Designing a minibinder against importin subunit beta-1-like

The target is an importin subunit beta-1-like protein from Pentapetalae, possibly a single domain of it: MFEFLHSSIVGTPIINEGNAQQIITVLLQSMKDVPNVAEKACGALYFLAQGYEDVGLTSPITPFFQEIVQSLLTVTHREDATESRLRTAAYETLNEVVRCSTDETAPLVLQLVNVIMMELHKCLEAQNLSSDEREKQSELIGLLCGCLQGLCL

The starting binder is an 88-residue miniprotein: GNDDRREMIRDARDFLDDIRDDFRRRRRDDSRDDRRRDLRDILAVIGIAVRLAAEYQDADDDDEREIFEDALELLDEAQEAFQEVANN

The site is a mostly helical surface of the target. Its nonpolar side chains include Val113, Met117, Leu120, Leu124, Cys145 and Leu148, and its polar ones include Asn114, His121, Arg134 and Gln137. The binder lays its second and third helices across this surface. Every residue numbered above 100 belongs to the target, and every lower number to the binder.

All structures and binding outcomes here are computed predictions, and none has been measured. Each design is made from, and compared with, the best one so far, called the template. At first this is the starting binder.

Would Arg36Ser disrupt binding to the target? No, predicted binding looks undisturbed. Arg36, on the binder's second helix, forms a salt bridge with the target's Asp103, whereas the short serine makes no lasting contact. Elsewhere, binder Leu43, Arg51 and Gln57 gain packing against Val113, Cys145 and Leu124, respectively. The salt bridge seems dispensable, perhaps because water competes well for exposed charges. The template keeps Arg36.

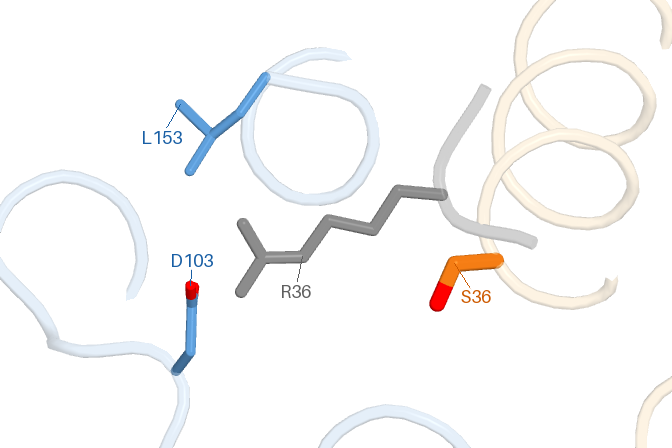
Arg36Ser is shown with Asp103 and Leu153, with the old side chain in gray, the new one in orange and target residues in blue. Dashes in these pictures mark polar contacts in a single prediction; the text counts only contacts that most of the models share.

How would binding shift if the binder took on Leu43Trp? It would likely weaken. Leu43, on the second helix, rests against the target's Leu148 and Cys152. Tryptophan keeps these partners and adds Gln149, and binder Gln57 gains packing on Leu124, but binder Val50 loses its hold on that same leucine. The bulky ring may disturb how the helix sits, so the substitution is dropped.

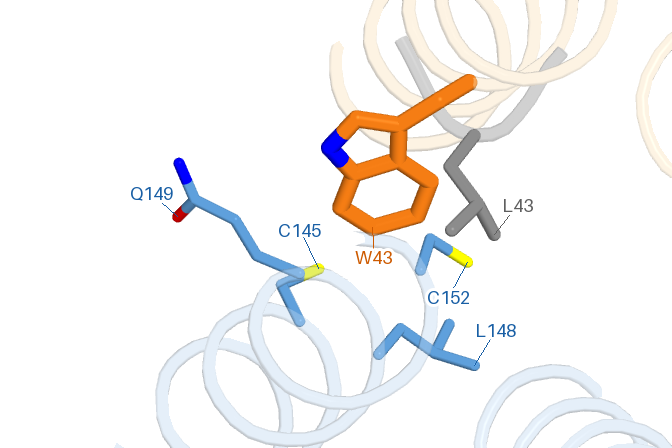
Leu43Trp is shown with the target's Cys145, Leu148, Gln149 and Cys152.

Is Asp58Phe likely to make the binder stickier toward the target? Yes, it is predicted to be stickier. Asp58, in the loop after the second helix, forms a salt bridge with the target's Arg134. Phenylalanine instead lies against both Arg134 and Leu129. Next door, binder Gln57 lets go of Arg134, packs against Leu124 and gains a hydrogen bond to the backbone of Ala126. An aromatic ring can cover a leucine and the long flank of an arginine together, which plausibly outweighs the lost charge pair. This design becomes the template.

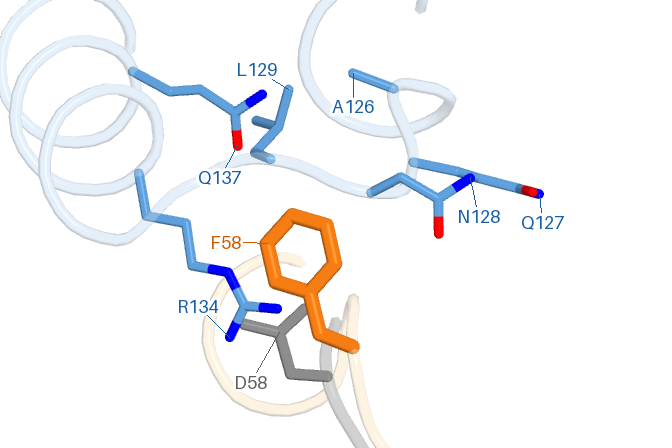
Asp58Phe is shown with the target's Ala126, Gln127, Asn128, Leu129, Arg134 and Gln137.

Would Leu75Phe tighten or loosen the grip on the target? Neither, by prediction. Leu75, on the third helix, sits against the target's Met117 and His121. Phenylalanine extends this contact to Leu120 and Leu124, and binder Ala54 settles against Ile141. There is evidently room for a ring in the model, but touching more residues brings no clear advantage. Leu75 stays.

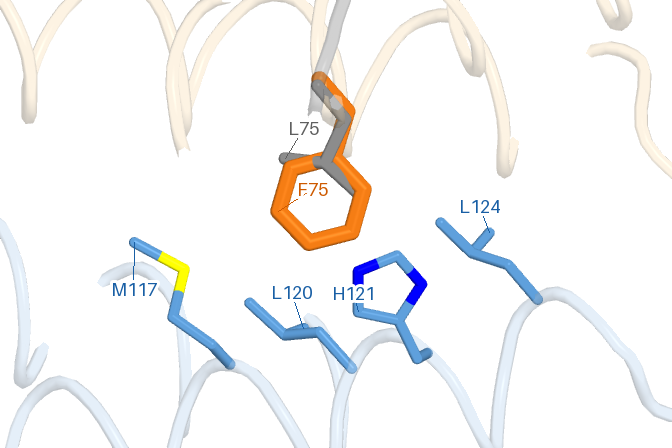
Leu75Phe is shown with the target's Met117, Leu120, His121 and Leu124.

Would Gln57Arg disrupt binding? No, computed binding is about the same. At the end of the second helix, Gln57 hydrogen-bonds to the target backbone at Cys123, Leu124 and Ala126. Arginine keeps the packing against Leu124 but bonds to Gln137 and Ser138 instead. One set of polar partners appears to stand in for the other, and the template retains glutamine.

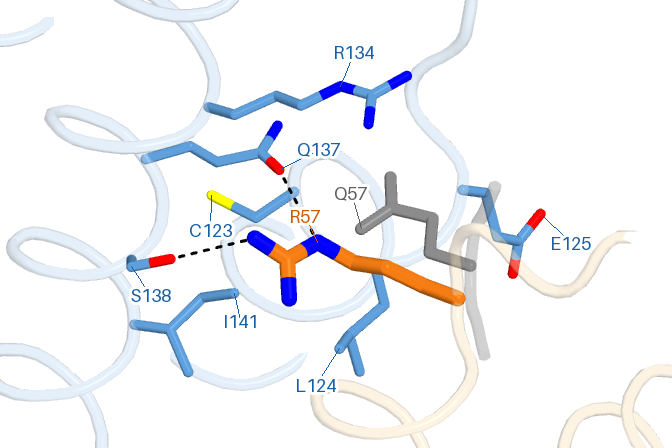
Gln57Arg is shown with the target's Cys123, Leu124, Gln137 and Ser138.

How would binding shift with Leu39Asp? It would probably not shift. Leu39, on the second helix, leans on the target's Leu153, while aspartate only grazes Cys152. Binder Arg36, which in this template packs against Leu153 and bonds to its backbone, loses those contacts, and binder Leu43 picks up Cys152. Tolerance of a charge in place of leucine suggests that this edge of the site contributes little. The template is unchanged.

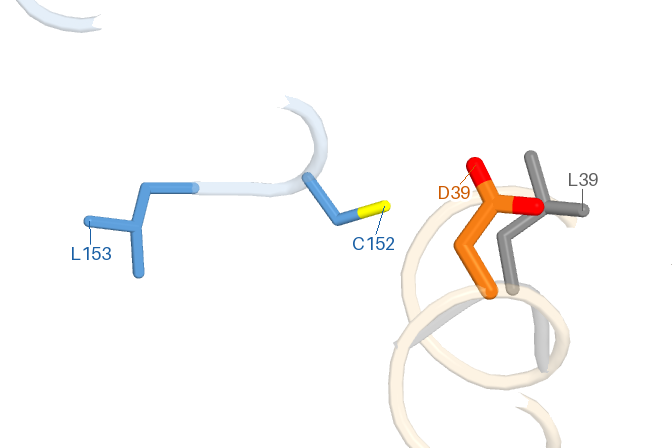
Leu39Asp is shown with the target's Cys152 and Leu153.

Is Glu73Asn likely to make the binder stickier? No, predicted binding is unchanged. Position 73 lies on the third helix, and neither glutamate nor asparagine keeps up any contact with the target. Removing this charge leaves the interface as it is, and Glu73 remains.

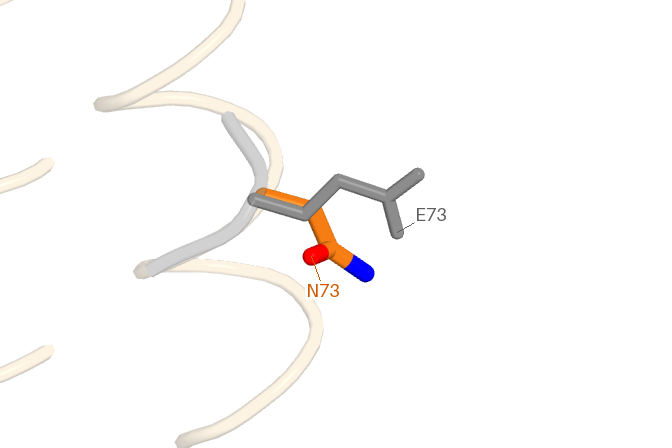
Glu73Asn is shown with no target residue near enough to be drawn.

Would Gln83Thr tighten or loosen the grip? Most likely neither. Gln83, on the third helix, hydrogen-bonds to the target's Asn114, and the shorter threonine has no stable partner. That bond seems to be worth little, as is common when both groups can bond to water instead. The substitution is not kept.

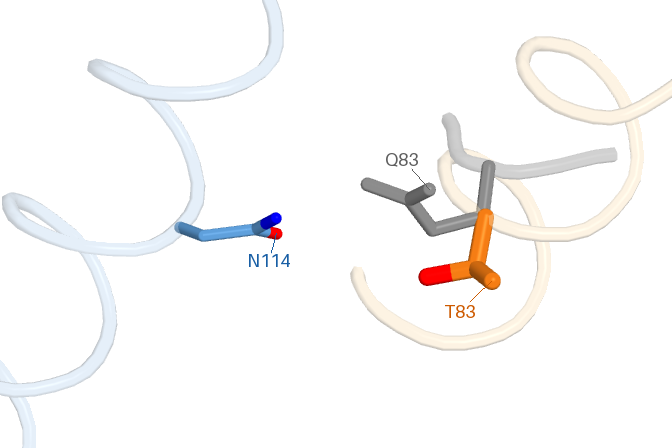
Gln83Thr is shown with the target's Asn114.

Would Ala54Leu disrupt binding? Yes, it is predicted to weaken binding. Ala54, on the second helix, just brushes the target's Leu124 and Ile141, and leucine presses against both. Meanwhile binder Leu43 gains Cys152 and binder Arg36 stops packing against Leu153. Leucine suits these greasy neighbors chemically, so the likelier problem is space: a larger side chain may prop the surfaces apart. Ala54 stays.

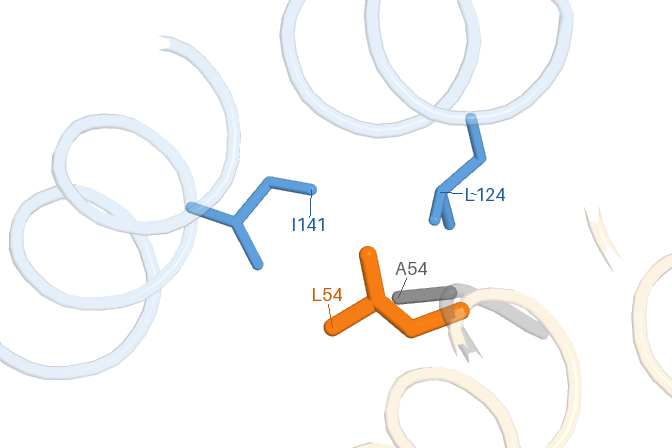
Ala54Leu is shown with the target's Leu124 and Ile141.

How would binding shift if Leu43Trp were made in the template that carries Phe58? It would likely weaken again. Here Leu43 packs against the target's Leu148, but tryptophan only skims Leu148, Leu151 and Cys152. A new hydrogen bond from the backbone of binder Gln57 to Gln127 does not rescue the design. The same result in both backgrounds suggests that this spot accommodates the large ring poorly, and leucine is retained.

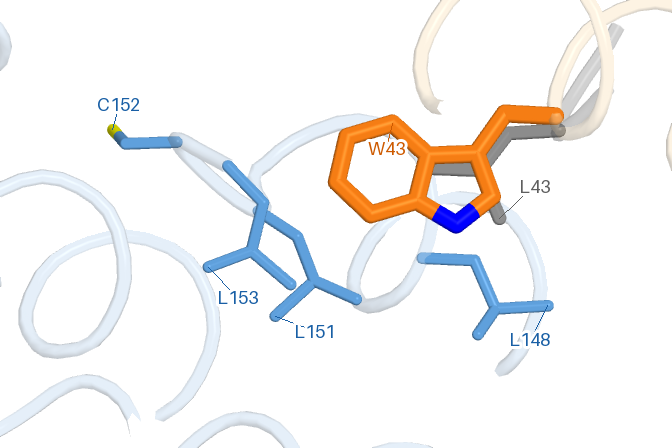
Leu43Trp is shown with the target's Leu148, Leu151, Cys152 and Leu153.

Is Gln79Leu likely to make the binder stickier? No, it is predicted to be far less sticky. Gln79, on the third helix, lies against the target's Met117, and so does leucine. Binder Arg36 loses Leu153 and binder Leu43 gains Cys152, but the same shifts accompany Leu39Asp at no apparent cost. The contacts therefore do not explain so large a drop. The template keeps Gln79.

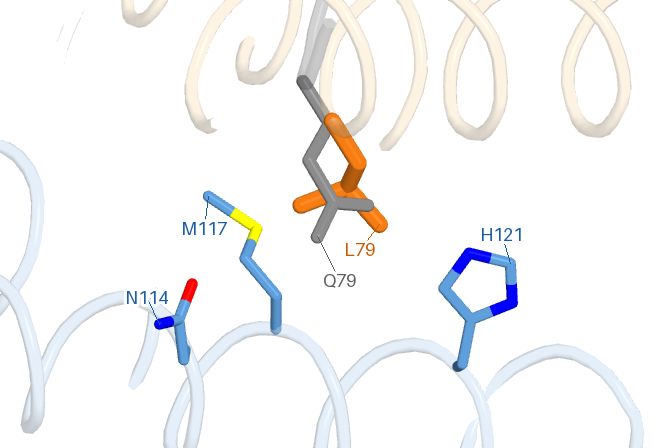
Gln79Leu is shown with the target's Asn114, Met117 and His121.

Would Arg36Thr/Ala86Leu tighten or loosen the grip? It is expected to loosen it. Threonine gives up the packing and backbone hydrogen bond that Arg36 makes with the target's Leu153. Near the end of the third helix, Leu86 rests on Leu110, as alanine does. Binder Phe82 trades Leu110 for Cys152, and binder Ile46 loses Met117. Crowding by the leucine is possible, but neither substitution is tested alone, so the blame cannot be assigned. Both are discarded.

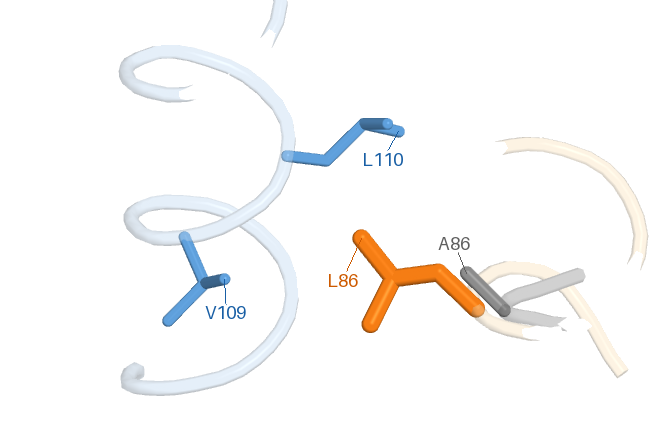
Ala86Leu is shown with the target's Val109 and Leu110.

Would Leu43Gly/Phe82Tyr disrupt binding? No, modelled binding looks undisturbed. Glycine gives up the leucine's contact with the target's Leu148 and scarcely reaches Cys152. On the third helix, Tyr82 keeps the phenylalanine's partners, Leu110 and Val113, and adds Cys152. Binder Ile46 takes over Leu148, and binder Arg40 replaces Arg36 against Leu153. Neighbors seem able to make up for a missing side chain at 43, at least with tyrosine present. The template stays as it is.

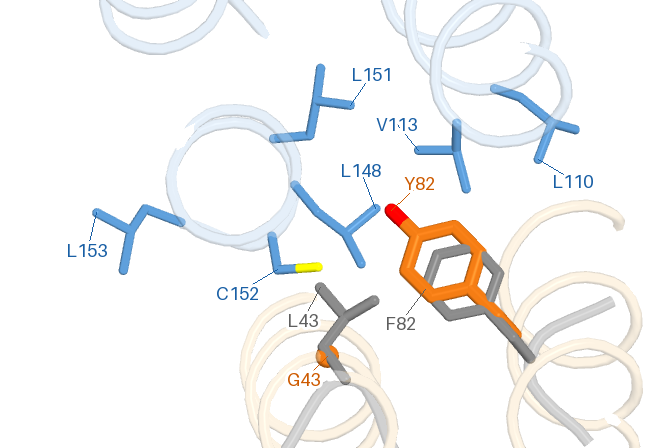
Leu43Gly/Phe82Tyr is shown with the target's Leu110, Val113, Leu148, Cys152 and Leu153.

How would binding shift with Asp76Glu? It would probably stay put. In this template Asp76, on the third helix, makes only glancing contact with the target's His121, and glutamate does the same. The longer chain keeps the charge and finds no new partner, so Asp76 is retained.

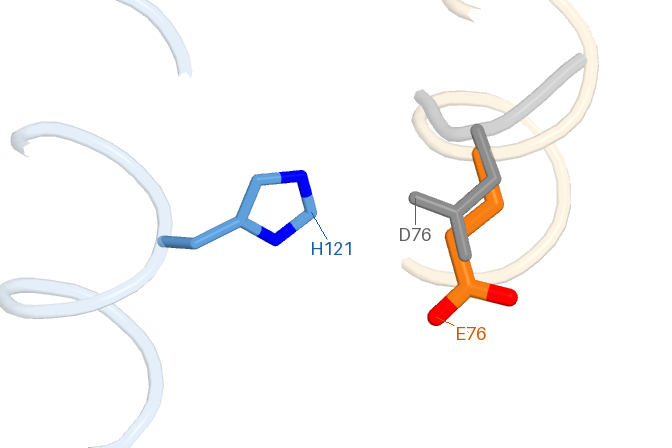
Asp76Glu is shown with the target's His121.

Is Gly47Val/Gln79Trp likely to make the binder stickier? Yes, likely stickier. Gly47, on the second helix, has no lasting contact, whereas valine nestles against the target's Cys145, Leu148 and Gln149. Trp79 keeps the glutamine's contact with Met117 and spreads over Val113 and Asn114. Binder Arg51 gains a hydrogen bond to Gln149, while binder Gln83 loses its bond to Asn114 and binder Ala86 leaves Leu110. Valine plausibly fills a gap, and the flat indole may cover surface that leucine at 79 cannot. The predicted gain belongs to the pair, and both substitutions enter the template.

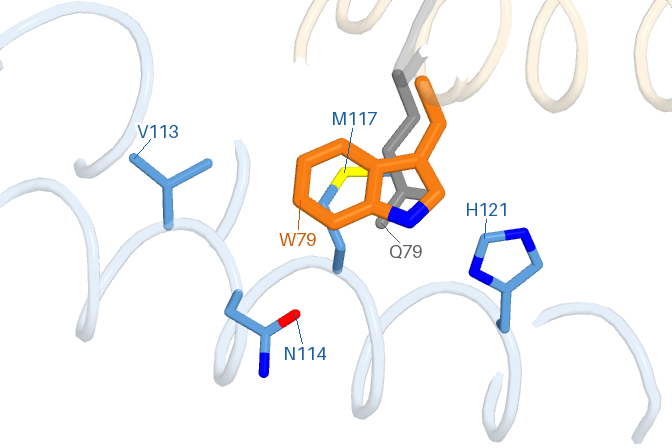
Gln79Trp is shown with the target's Val113, Asn114, Met117 and His121.

Would Glu55Gln tighten or loosen the grip? Neither, in the prediction. Position 55 is on the second helix, but neither the acid nor its neutral amide holds any contact with the target. The charge appears unimportant here, and Glu55 stays.

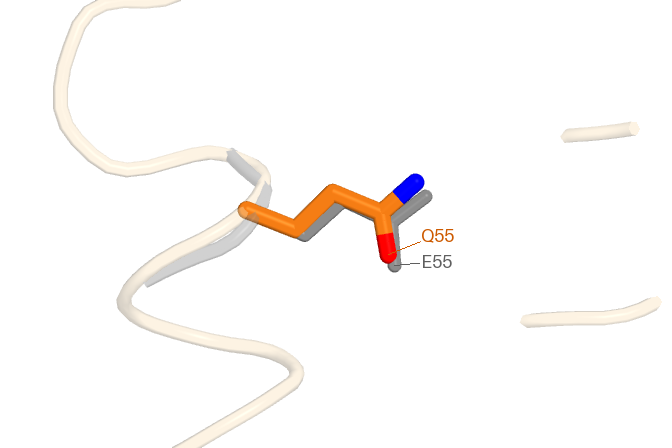
Glu55Gln is shown with no target residue within drawing range.

Would Val47Gly/Arg51Ala disrupt binding? Yes, predicted binding is weaker. Glycine removes the valine's packing against the target's Cys145, Leu148 and Gln149. One helical turn along, alanine removes the arginine's packing against Cys145 and its hydrogen bond to Gln149. Binder Leu43 gains Cys152, and binder Phe82 loses Leu110. Since Trp79 is still present, the result suggests that Val47 and Arg51 together make a useful patch, though their shares cannot be separated. Both are kept.

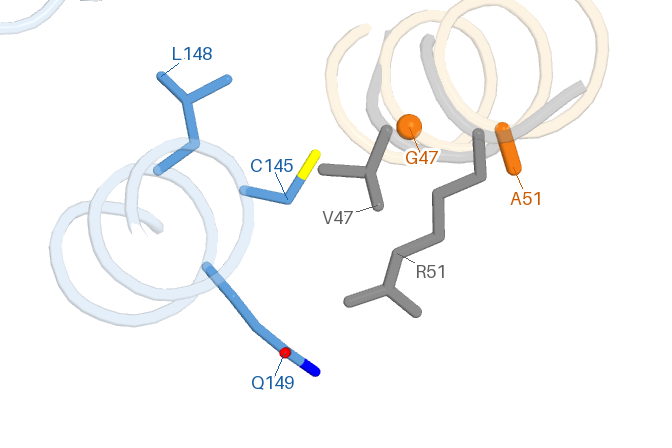
Val47Gly/Arg51Ala is shown with the target's Cys145, Leu148 and Gln149.

The best design overall carries Gly47Val/Asp58Phe/Gln79Trp. It is predicted to bind better than the starting binder, and its interface is modelled with confidence.

Its sequence is: GNDDRREMIRDARDFLDDIRDDFRRRRRDDSRDDRRRDLRDILAVIVIAVRLAAEYQFADDDDEREIFEDALELLDEAWEAFQEVANN

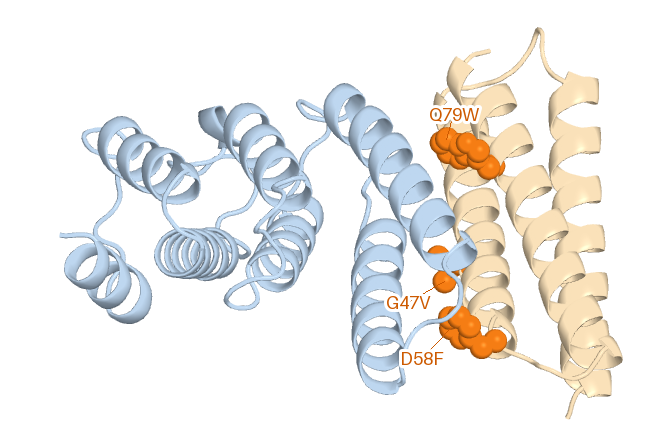
The whole final complex is shown with the target in pale blue, the binder in pale orange and the side chains that differ from the start as orange spheres.

For this target, the predictions favor a broad, mostly nonpolar face with side chains sized to fit. On the binder's second helix, Ile46, Val50 and Ala53 cover the target's Met117, Leu120, Cys145 and Leu124. On the third, Leu72, Leu75 and Phe82 cover Leu124, Met117, His121, Val113 and Leu110. Onto this base, the best-supported addition is an aromatic ring at binder position 58, against Leu129 and Arg134. Also favored, as a combination, are a compact nonpolar residue at 47, facing Cys145 and Leu148, and tryptophan at 79, over Val113 to Met117, with Arg51 reaching Gln149. Position 54 does better with small alanine than with leucine, and position 57 accepts either glutamine or arginine as a hydrogen-bond donor.

The predictions argue against tryptophan at 43, leucine at 54 and especially leucine at 79, as well as against pairing Thr36 with Leu86 or stripping the side chains from 47 and 51 together. They show little response to the swaps tried at 39, 55, 73, 76 and 83. Added hydrophobic bulk is favored only where the target appears to have room for it.